Designing a nanobody against a CheY-like receiver domain protein

The target is a CheY-like receiver domain-containing protein from Acidobacteriaceae: MRPKKVILCVNNNEQELSVLRFMLMTNGYRVLSASNGHEAIAIFANAPQVDLVLADTTMPGMNGVQFAERLKRVRYHAPTILLGDAQAMNGDIHVADAVLARKNCSSQELLERIKVMSARKRGPRKGAMRMPPMEQLAAAS

The starting binder is a nanobody of 113 residues: DVQLQASGGGSVQAGGSLRLSCVASQNISDIYLMGWYRQVPGSQRERVALILFGNIDYAGSVEGRFTISRDNAKNSIYLQMNNLKPEDSAVYYCRAEGPRLYWGQGTQVTVSS

Backbone model:
Amino acid sequence: MRPKKVILCVNNNEQELSVLRFMLMTNGYRVLSASNGHEAIAIFANAPQVDLVLADTTMPGMNGVQFAERLKRVRYHAPTILLGDAQAMNGDIHVADAVLARKNCSSQELLERIKVMSARKRGPRKGAMRMPPMEQLAAAS
Amino acid sequence: DVQLQASGGGSVQAGGSLRLSCVASQNISDIYLMGWYRQVPGSQRERVALILFGNIDYAGSVEGRFTISRDNAKNSIYLQMNNLKPEDSAVYYCRAEGPRLYWGQGTQVTVSS
């Protein structure tokens, strides 16, 4: 049995966050929740694993693009989806791995994107020589 | 379902100490994030201290003065607050996250100069 993927949801709207949590939990994910970018960075830095970050673009104090840039500087990279209004996106949106318009994205489409992006395997287990057997990723649980 | 009961707030002079407690109504073994947040009127609720998968994180403004701890036998977490400052005055909330997200009711901390 495979360990559950961990999704970090960053959203300052409590009702929206609750809906996203429910959707993800019922689809087999473990969820970590943050209401702003600074909190999300603290959680991301201290969690043993985050397989994907789902962040709202309109966070107070730190917008989604700024947040995605900060995440790239943390210890490891996790695929990042920005959810919001694509027309209101400012700055360099290529820092995120995907940008989805809230009004044009069904929950099924979001779940499929999350499934694909969070399924990424660690690169070293494909490497030849440098492959540490401890990628005993099978041993990680 | 889990209910969180926070207590231990009160009034204290600057430089003083308080200890907040948060008791869960049920076993919290499948909770992977627990912590304390605080809020002053008109501001967003801010992180104070977290226990996350056994790792501990403090907001910079409280590091060195506050200590978070957990007692699994009592289904509780605590926040020991030392060397309190007027800017620590707020309503303090405890939070737990696992399969569900839970918040306790707040407990008021007032630090007078």

Residues are numbered sequentially along each chain, not by an antibody scheme. The site centres on a target strand, R30 to S33. To one side is a helix bearing E14, L17, R21 and M25; to the other is a helix bearing E39, A42, I43 and N46, followed by loop residues A47 and P48. The nanobody starts with its CDR1 loop against the strand and I43, CDR2 around N46 to P48, and CDR3 reaching R21, S33 and E39, while its framework residues Y37 and R47 meet target E39 and A42. All structures and effects on binding here are computed, not measured, and may be mistaken.

1. Problem: What do D57S in CDR2 and L101V in CDR3 do to the starting design? Solution: Together they are expected to hurt, so the start remains the best design so far. The shorter S57 touches target N46 without the hydrogen bond that D57 makes, and binder N55 loses its bond to that residue's backbone. V101 still rests on target R21, but binder L33 leaves target I43. A looser hold on the N46 helix may explain the loss.

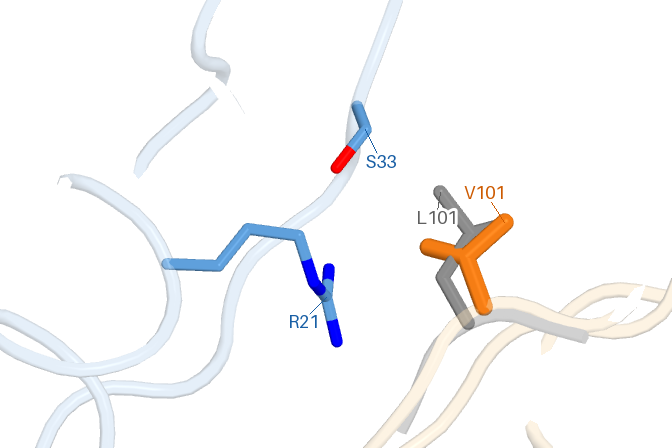
L101V is shown beside target R21 and S33, with the old side chain gray, the new one orange and target residues blue. Throughout, dashed lines are the polar contacts of just the one model drawn; a bond that most other predictions lack is treated as absent in the text.

2. Problem: How does a candidate with Y32N in CDR1 and E97Q and P99F in CDR3 fare? Solution: It is expected to be a stronger binder, and all three changes are carried forward. F99 trades proline's backbone hydrogen bond to target R21 for packing against target F22 and M25. Q97 loses the salt bridge to R21 but keeps a bond to the target S33 backbone, while N32 gives up most of tyrosine's contact with the strand. Binder R95 gains a salt bridge to target E14, and binder L101 reaches target L17. The new contacts plausibly outweigh the losses, though no change is isolated.

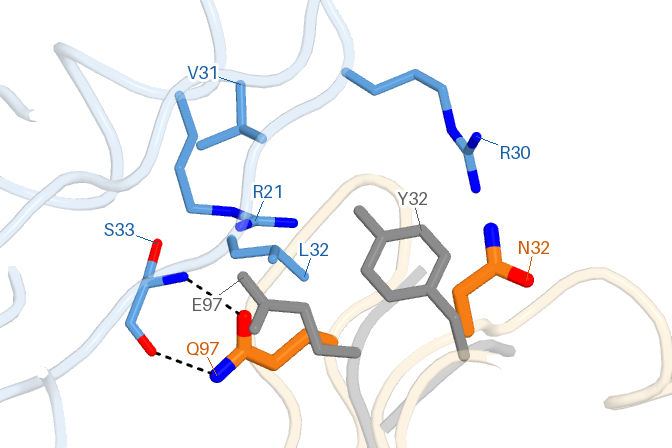
E97Q and Y32N appear with target R21, R30, V31, L32 and S33.

3. Problem: What follows from N32Y, F53L, D57Y and Q97W? Solution: A much weaker binder is expected, and it cannot be placed reliably on the target. In the best design so far, CDR2's F53 lies against target R30, L32, A47 and P48, while D57 and Q97 hydrogen-bond to target N46 and S33. Large rings may fit poorly at those two polar positions.

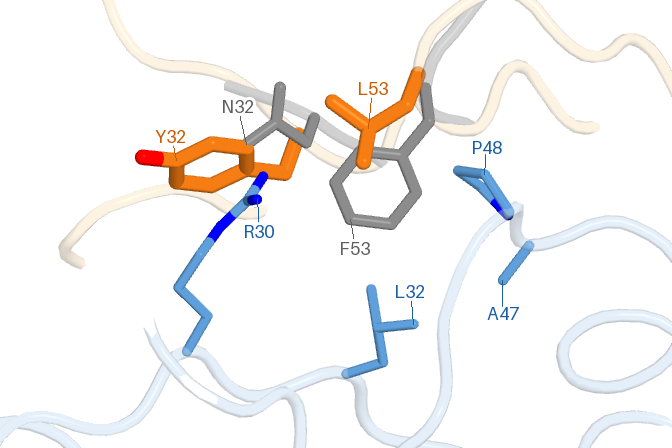
F53L and N32Y are laid onto the earlier design's pose, near target R30, L32, A47 and P48.

4. Problem: Do N32I, L52I and G98D help or hurt? Solution: They are expected to hurt badly, leaving no dependable pose. Beforehand, binder N32 only grazes target R30, L52 covers target I43, N46 and A47, and the G98 backbone bonds to target R21. Isoleucine branches closer to the backbone than leucine, and aspartate is less flexible than glycine, so the loops may be strained, but the cause is unresolved.

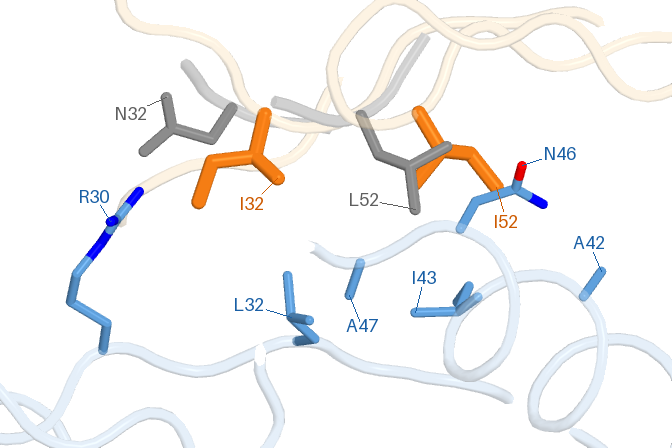
L52I and N32I are drawn with target R30, L32, A42, I43, N46 and A47.

5. Problem: What is the effect of L33I, F53V and D57L? Solution: This candidate is expected to be a far weaker binder. V53 barely reaches target P48, where phenylalanine spans R30, L32, A47 and P48. L57 touches target A42 and N46 but cannot make aspartate's hydrogen bond, and I33 keeps target L32 while losing I43. Less coverage and a missing polar bond probably both count.

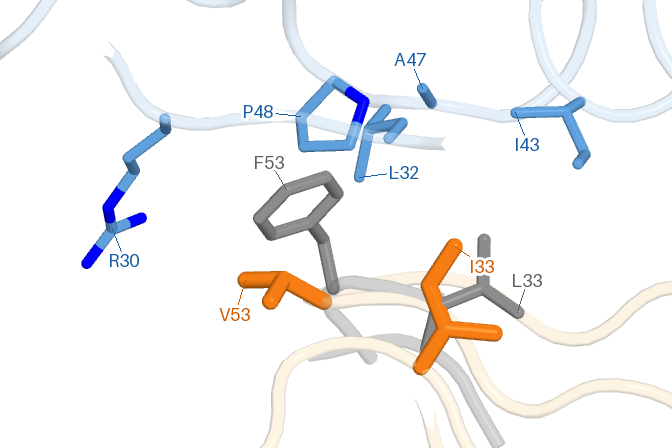
F53V and L33I are seen alongside target R30, L32, I43, A47 and P48.

6. Problem: How does the binder respond to L33S and Q97H? Solution: The pair is expected to hurt greatly, and no trustworthy complex emerges. Serine removes the nonpolar side chain that lies between target L32 and I43, while histidine replaces the glutamine bonded to the target S33 backbone. Either could undermine the hold on the central strand.

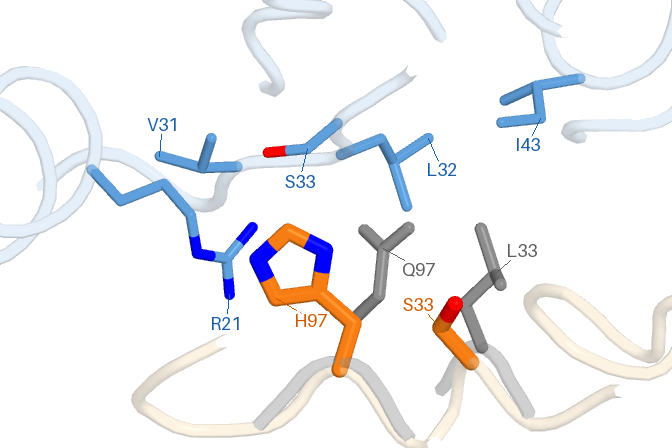
Q97H and L33S are overlaid on the earlier design's pose, with target R21, V31, L32, S33 and I43.

7. Problem: Where do L50I, Q97D and L101S leave the design? Solution: It is expected to be a much weaker binder, with an uncertain placement. Binder L50 only brushes target I43, but L101 lies against target L17, R21 and S33, a surface that serine is probably too small to cover. Aspartate is shorter than glutamine and may miss its bond to the target S33 backbone.

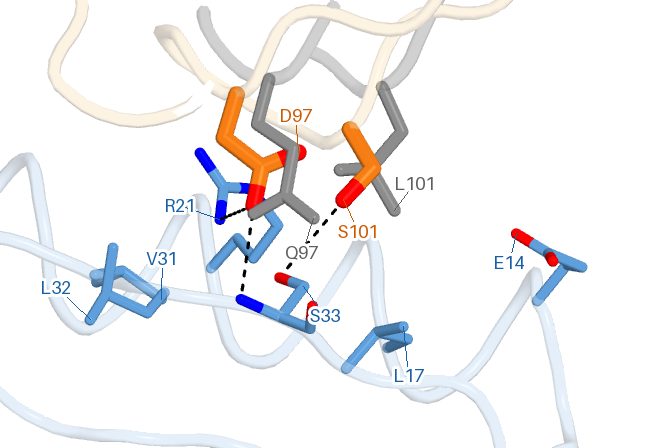
Q97D and L101S appear among target E14, L17, R21, V31, L32 and S33.

8. Problem: What happens when CDR3 takes Q97E and F99D? Solution: These changes are expected to hurt severely. E97 regains the salt bridge to target R21, yet D99 only skims R21 and M25, where phenylalanine packs against target F22 and M25. The pose shifts, binder R95 loses target E14, and binder L101 loses target L17 and S33. A restored salt bridge apparently does not make up for these losses.

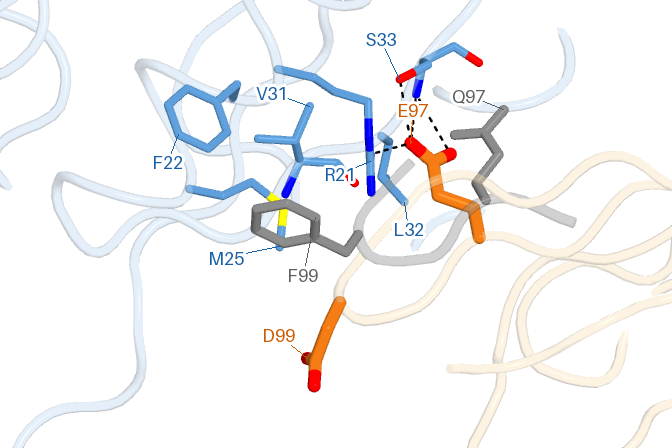
Q97E and F99D are shown with target R21, F22, M25, V31, L32 and S33.

9. Problem: How do I31F, G54D, N55D and I56T affect the binder? Solution: A far weaker binder is expected, with no reliable pose. Of the original residues, only N55 makes a firm contact, a hydrogen bond to the target N46 backbone; I56 just grazes N46. Aspartate lacks asparagine's hydrogen-bond donor, which may matter, as may altered loop shapes.

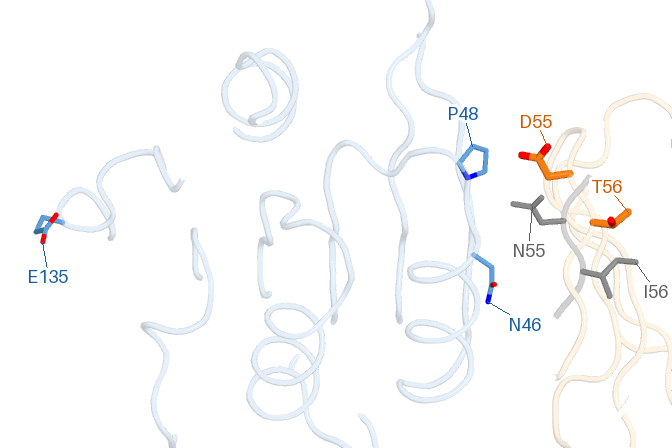
N55D and I56T are drawn with target N46, P48 and E135.

10. Problem: What comes of N32Q, L52S, G98M and F99I? Solution: The set is expected to hurt heavily, and the new contacts cannot be read with confidence. Serine removes the leucine that covers target I43, N46 and A47, and isoleucine replaces the ring on target F22 and M25. Methionine adds bulk where the glycine backbone bonds to target R21. Lost packing and crowding are both plausible causes.

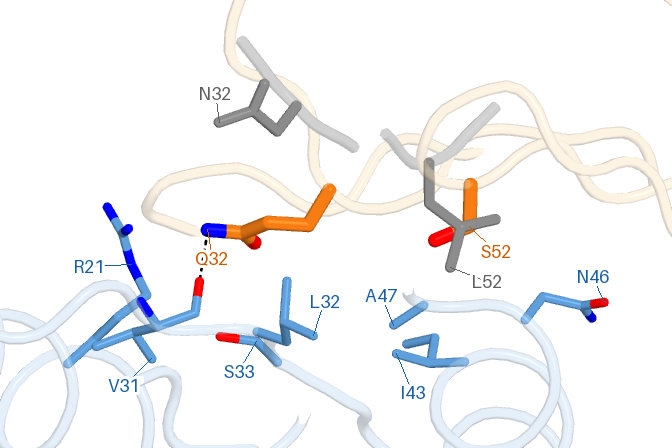
L52S and N32Q appear with target R21, V31, L32, S33, I43, N46 and A47.

11. Problem: How does a candidate with I28S, M34D, G54S and I56T compare? Solution: It is expected to be a much weaker binder and finds no convincing pose. Contacts do not explain this, since the only one involved is the light touch of binder I56 on target N46. The methionine at the end of CDR1 usually points into a nanobody's core, so a charge at 34 might disturb the fold.

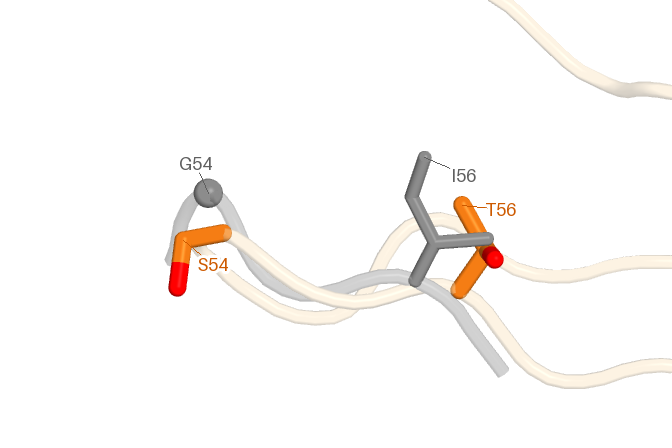
I56T and G54S are shown with no target residue near enough to draw.

12. Problem: What do L33I in CDR1 and Y58L in CDR2 do? Solution: They are expected to help, and this candidate becomes the best design so far. I33 touches target L32 and I43 just as leucine does, and neither residue at binder position 58 makes steady contact. Elsewhere, binder L52 swaps target A47 for A42, N55 bonds to the side chain of target N46 instead of its backbone, and the F99 backbone gains a bond to target R21. The benefit may be indirect, and it cannot be assigned to either change.

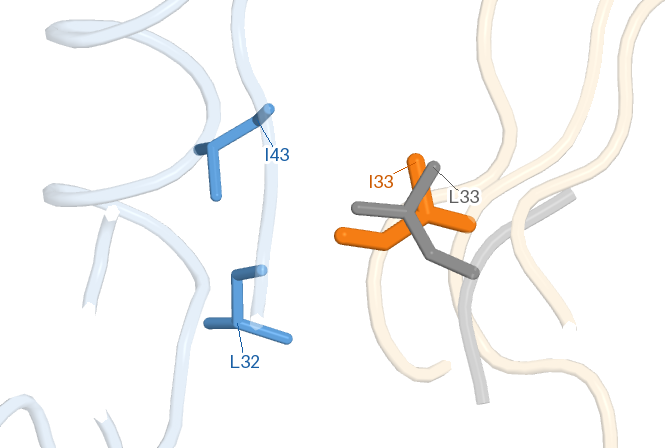
L33I is seen with target L32 and I43.

13. Problem: What is the result of adding N32Y, L52V, F53Y and F99D? Solution: A stronger binder is expected, and all four changes are kept. Where N32 has no steady contact, Y32 hydrogen-bonds to target R30 and lies against R30 and L32. The smaller V52 touches target N46 and A47 instead of A42, I43 and N46, while binder R47 regains target A42 and N55 returns to the N46 backbone. Y53 and D99 keep their predecessors' partners. A better fit along the strand and N46 helix may outweigh the lost contacts with target E14 and L17.

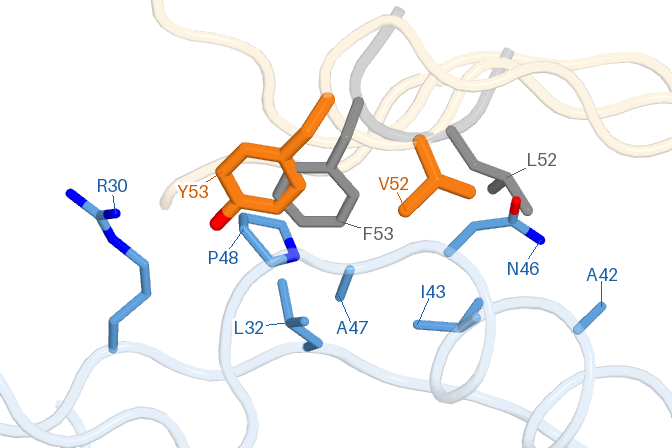
F53Y and L52V are drawn with target R30, L32, A42, I43, N46, A47 and P48.

14. Problem: Do Y32A, Y53W, G98D and D99Y help or hurt? Solution: They are expected to hurt, and none is kept. A32 loses tyrosine's hydrogen bond to target R30 and most of its packing, and binder Q97 slips off target L32. W53 extends to target R30, while binder positions 98 and 99 keep their backbone bonds to target R21. Thinner contact with the strand is a possible cause.

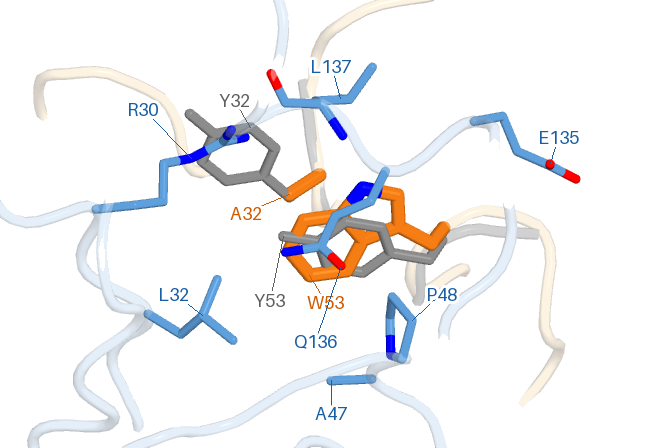
Y53W and Y32A are shown with the old binder laid onto the new pose, near target residues including R30, L32, A47 and P48.

15. Problem: What is the effect of Y32N and Y53F? Solution: Binding is expected to stay about the same, so the best design so far stands. N32 gives up the bond to target R30 and barely reaches it, while F53 covers target L32, A47 and P48 as tyrosine does. Binder D99 loses its contacts, but R95 regains target E14 and L101 regains target L17. These shifts may cancel out.

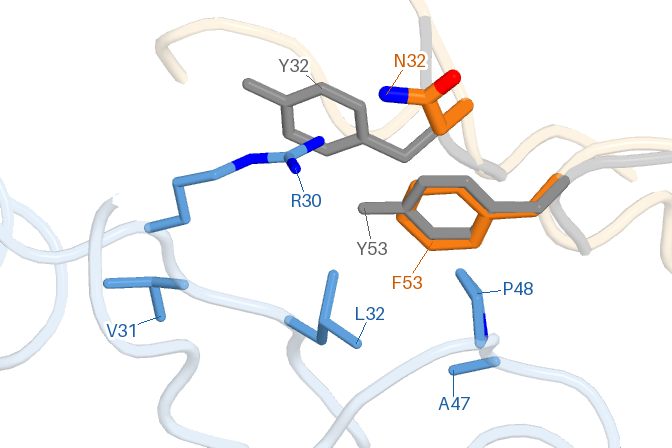
Y53F and Y32N appear beside target R30, V31, L32, A47 and P48.

16. Problem: How does the design fare with I33W and V52Y? Solution: It is expected to be a far weaker binder, and it adopts a different pose. W33 meets target N46, A47 and P48 instead of L32 and I43, and Y52 meets target P48 instead of N46 and A47. The rings probably do not both fit in the space that the smaller side chains occupy.

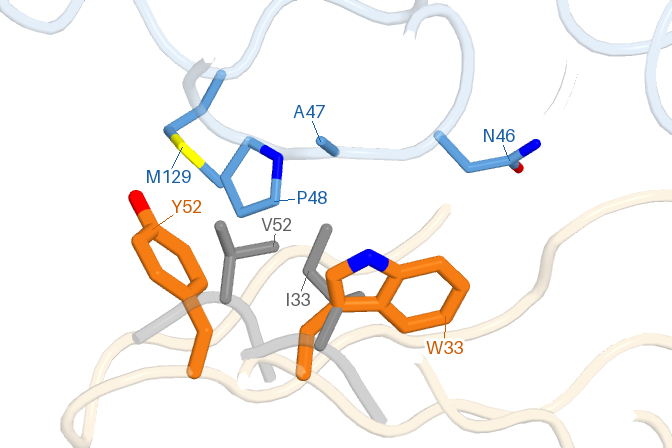
I33W and V52Y are shown with the old binder laid onto the new pose, near target N46, A47, P48 and M129.

17. Problem: What follows from D30G, Y32N, Y53F and D99F? Solution: Little difference in binding is expected, and the changes are not adopted. Binder position 30 has no steady contact either way, N32 loses target R30 and L32, and F53 keeps the same partners. F99 adds packing against target F22, and binder L101 regains target L17, which may offset the losses on the strand.

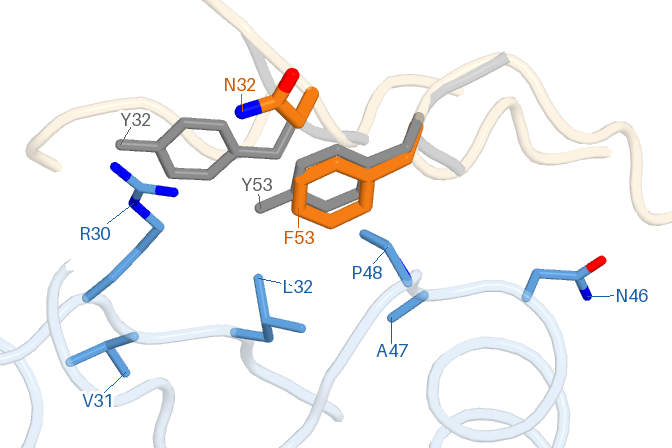
Y53F and Y32N are drawn with target R30, V31, L32, N46, A47 and P48.

The best design overall is candidate 13, which differs from the start by L33I, L52V, F53Y, Y58L, E97Q and P99D. It is expected to be a much stronger binder than the start, and its interface is predicted with confidence.

Its sequence is: DVQLQASGGGSVQAGGSLRLSCVASQNISDIYIMGWYRQVPGSQRERVALIVYGNIDLAGSVEGRFTISRDNAKNSIYLQMNNLKPEDSAVYYCRAQGDRLYWGQGTQVTVSS

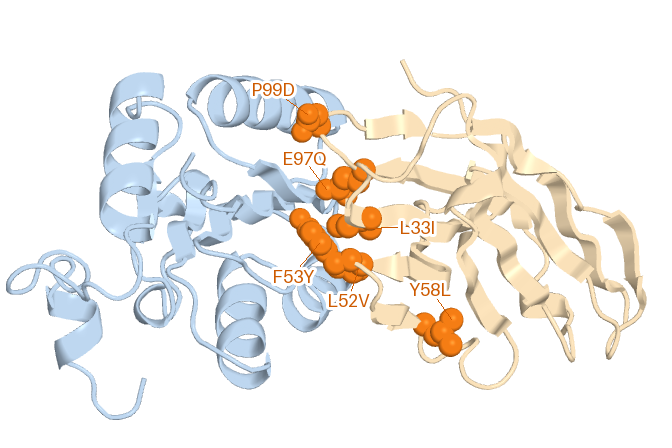
The final complex has the target in pale blue, the binder in pale orange and the side chains that differ from the start as orange spheres.

For this target, the predictions favor modest nonpolar side chains at the centre of the interface: isoleucine at binder position 33 against target L32 and I43, and valine at 52 against target N46 and A47, although neither is tested alone. They favor an aromatic ring at 53, phenylalanine or tyrosine, over target L32, A47 and P48, and leucine at 101 against target R21 and S33.

Around this packing, the favored designs keep polar anchors: binder Q97 to the target S33 backbone, N55 to target N46, Y37 and R95 to target E39, and the G98 backbone to target R21. They also keep binder D57. Positions 32 and 99 depend more on context, with tyrosine or asparagine at 32 and aspartate or phenylalanine at 99 faring similarly in the combinations tried with I33, V52, L58 and Q97.

The predictions disfavor combinations that put large rings or serine at binder positions 33 and 52, remove the ring at 53, shorten L101, replace Q97 or N55, or put a charge at the probably buried position 34. Each of these comes with other changes, so they are patterns to avoid rather than separately established effects.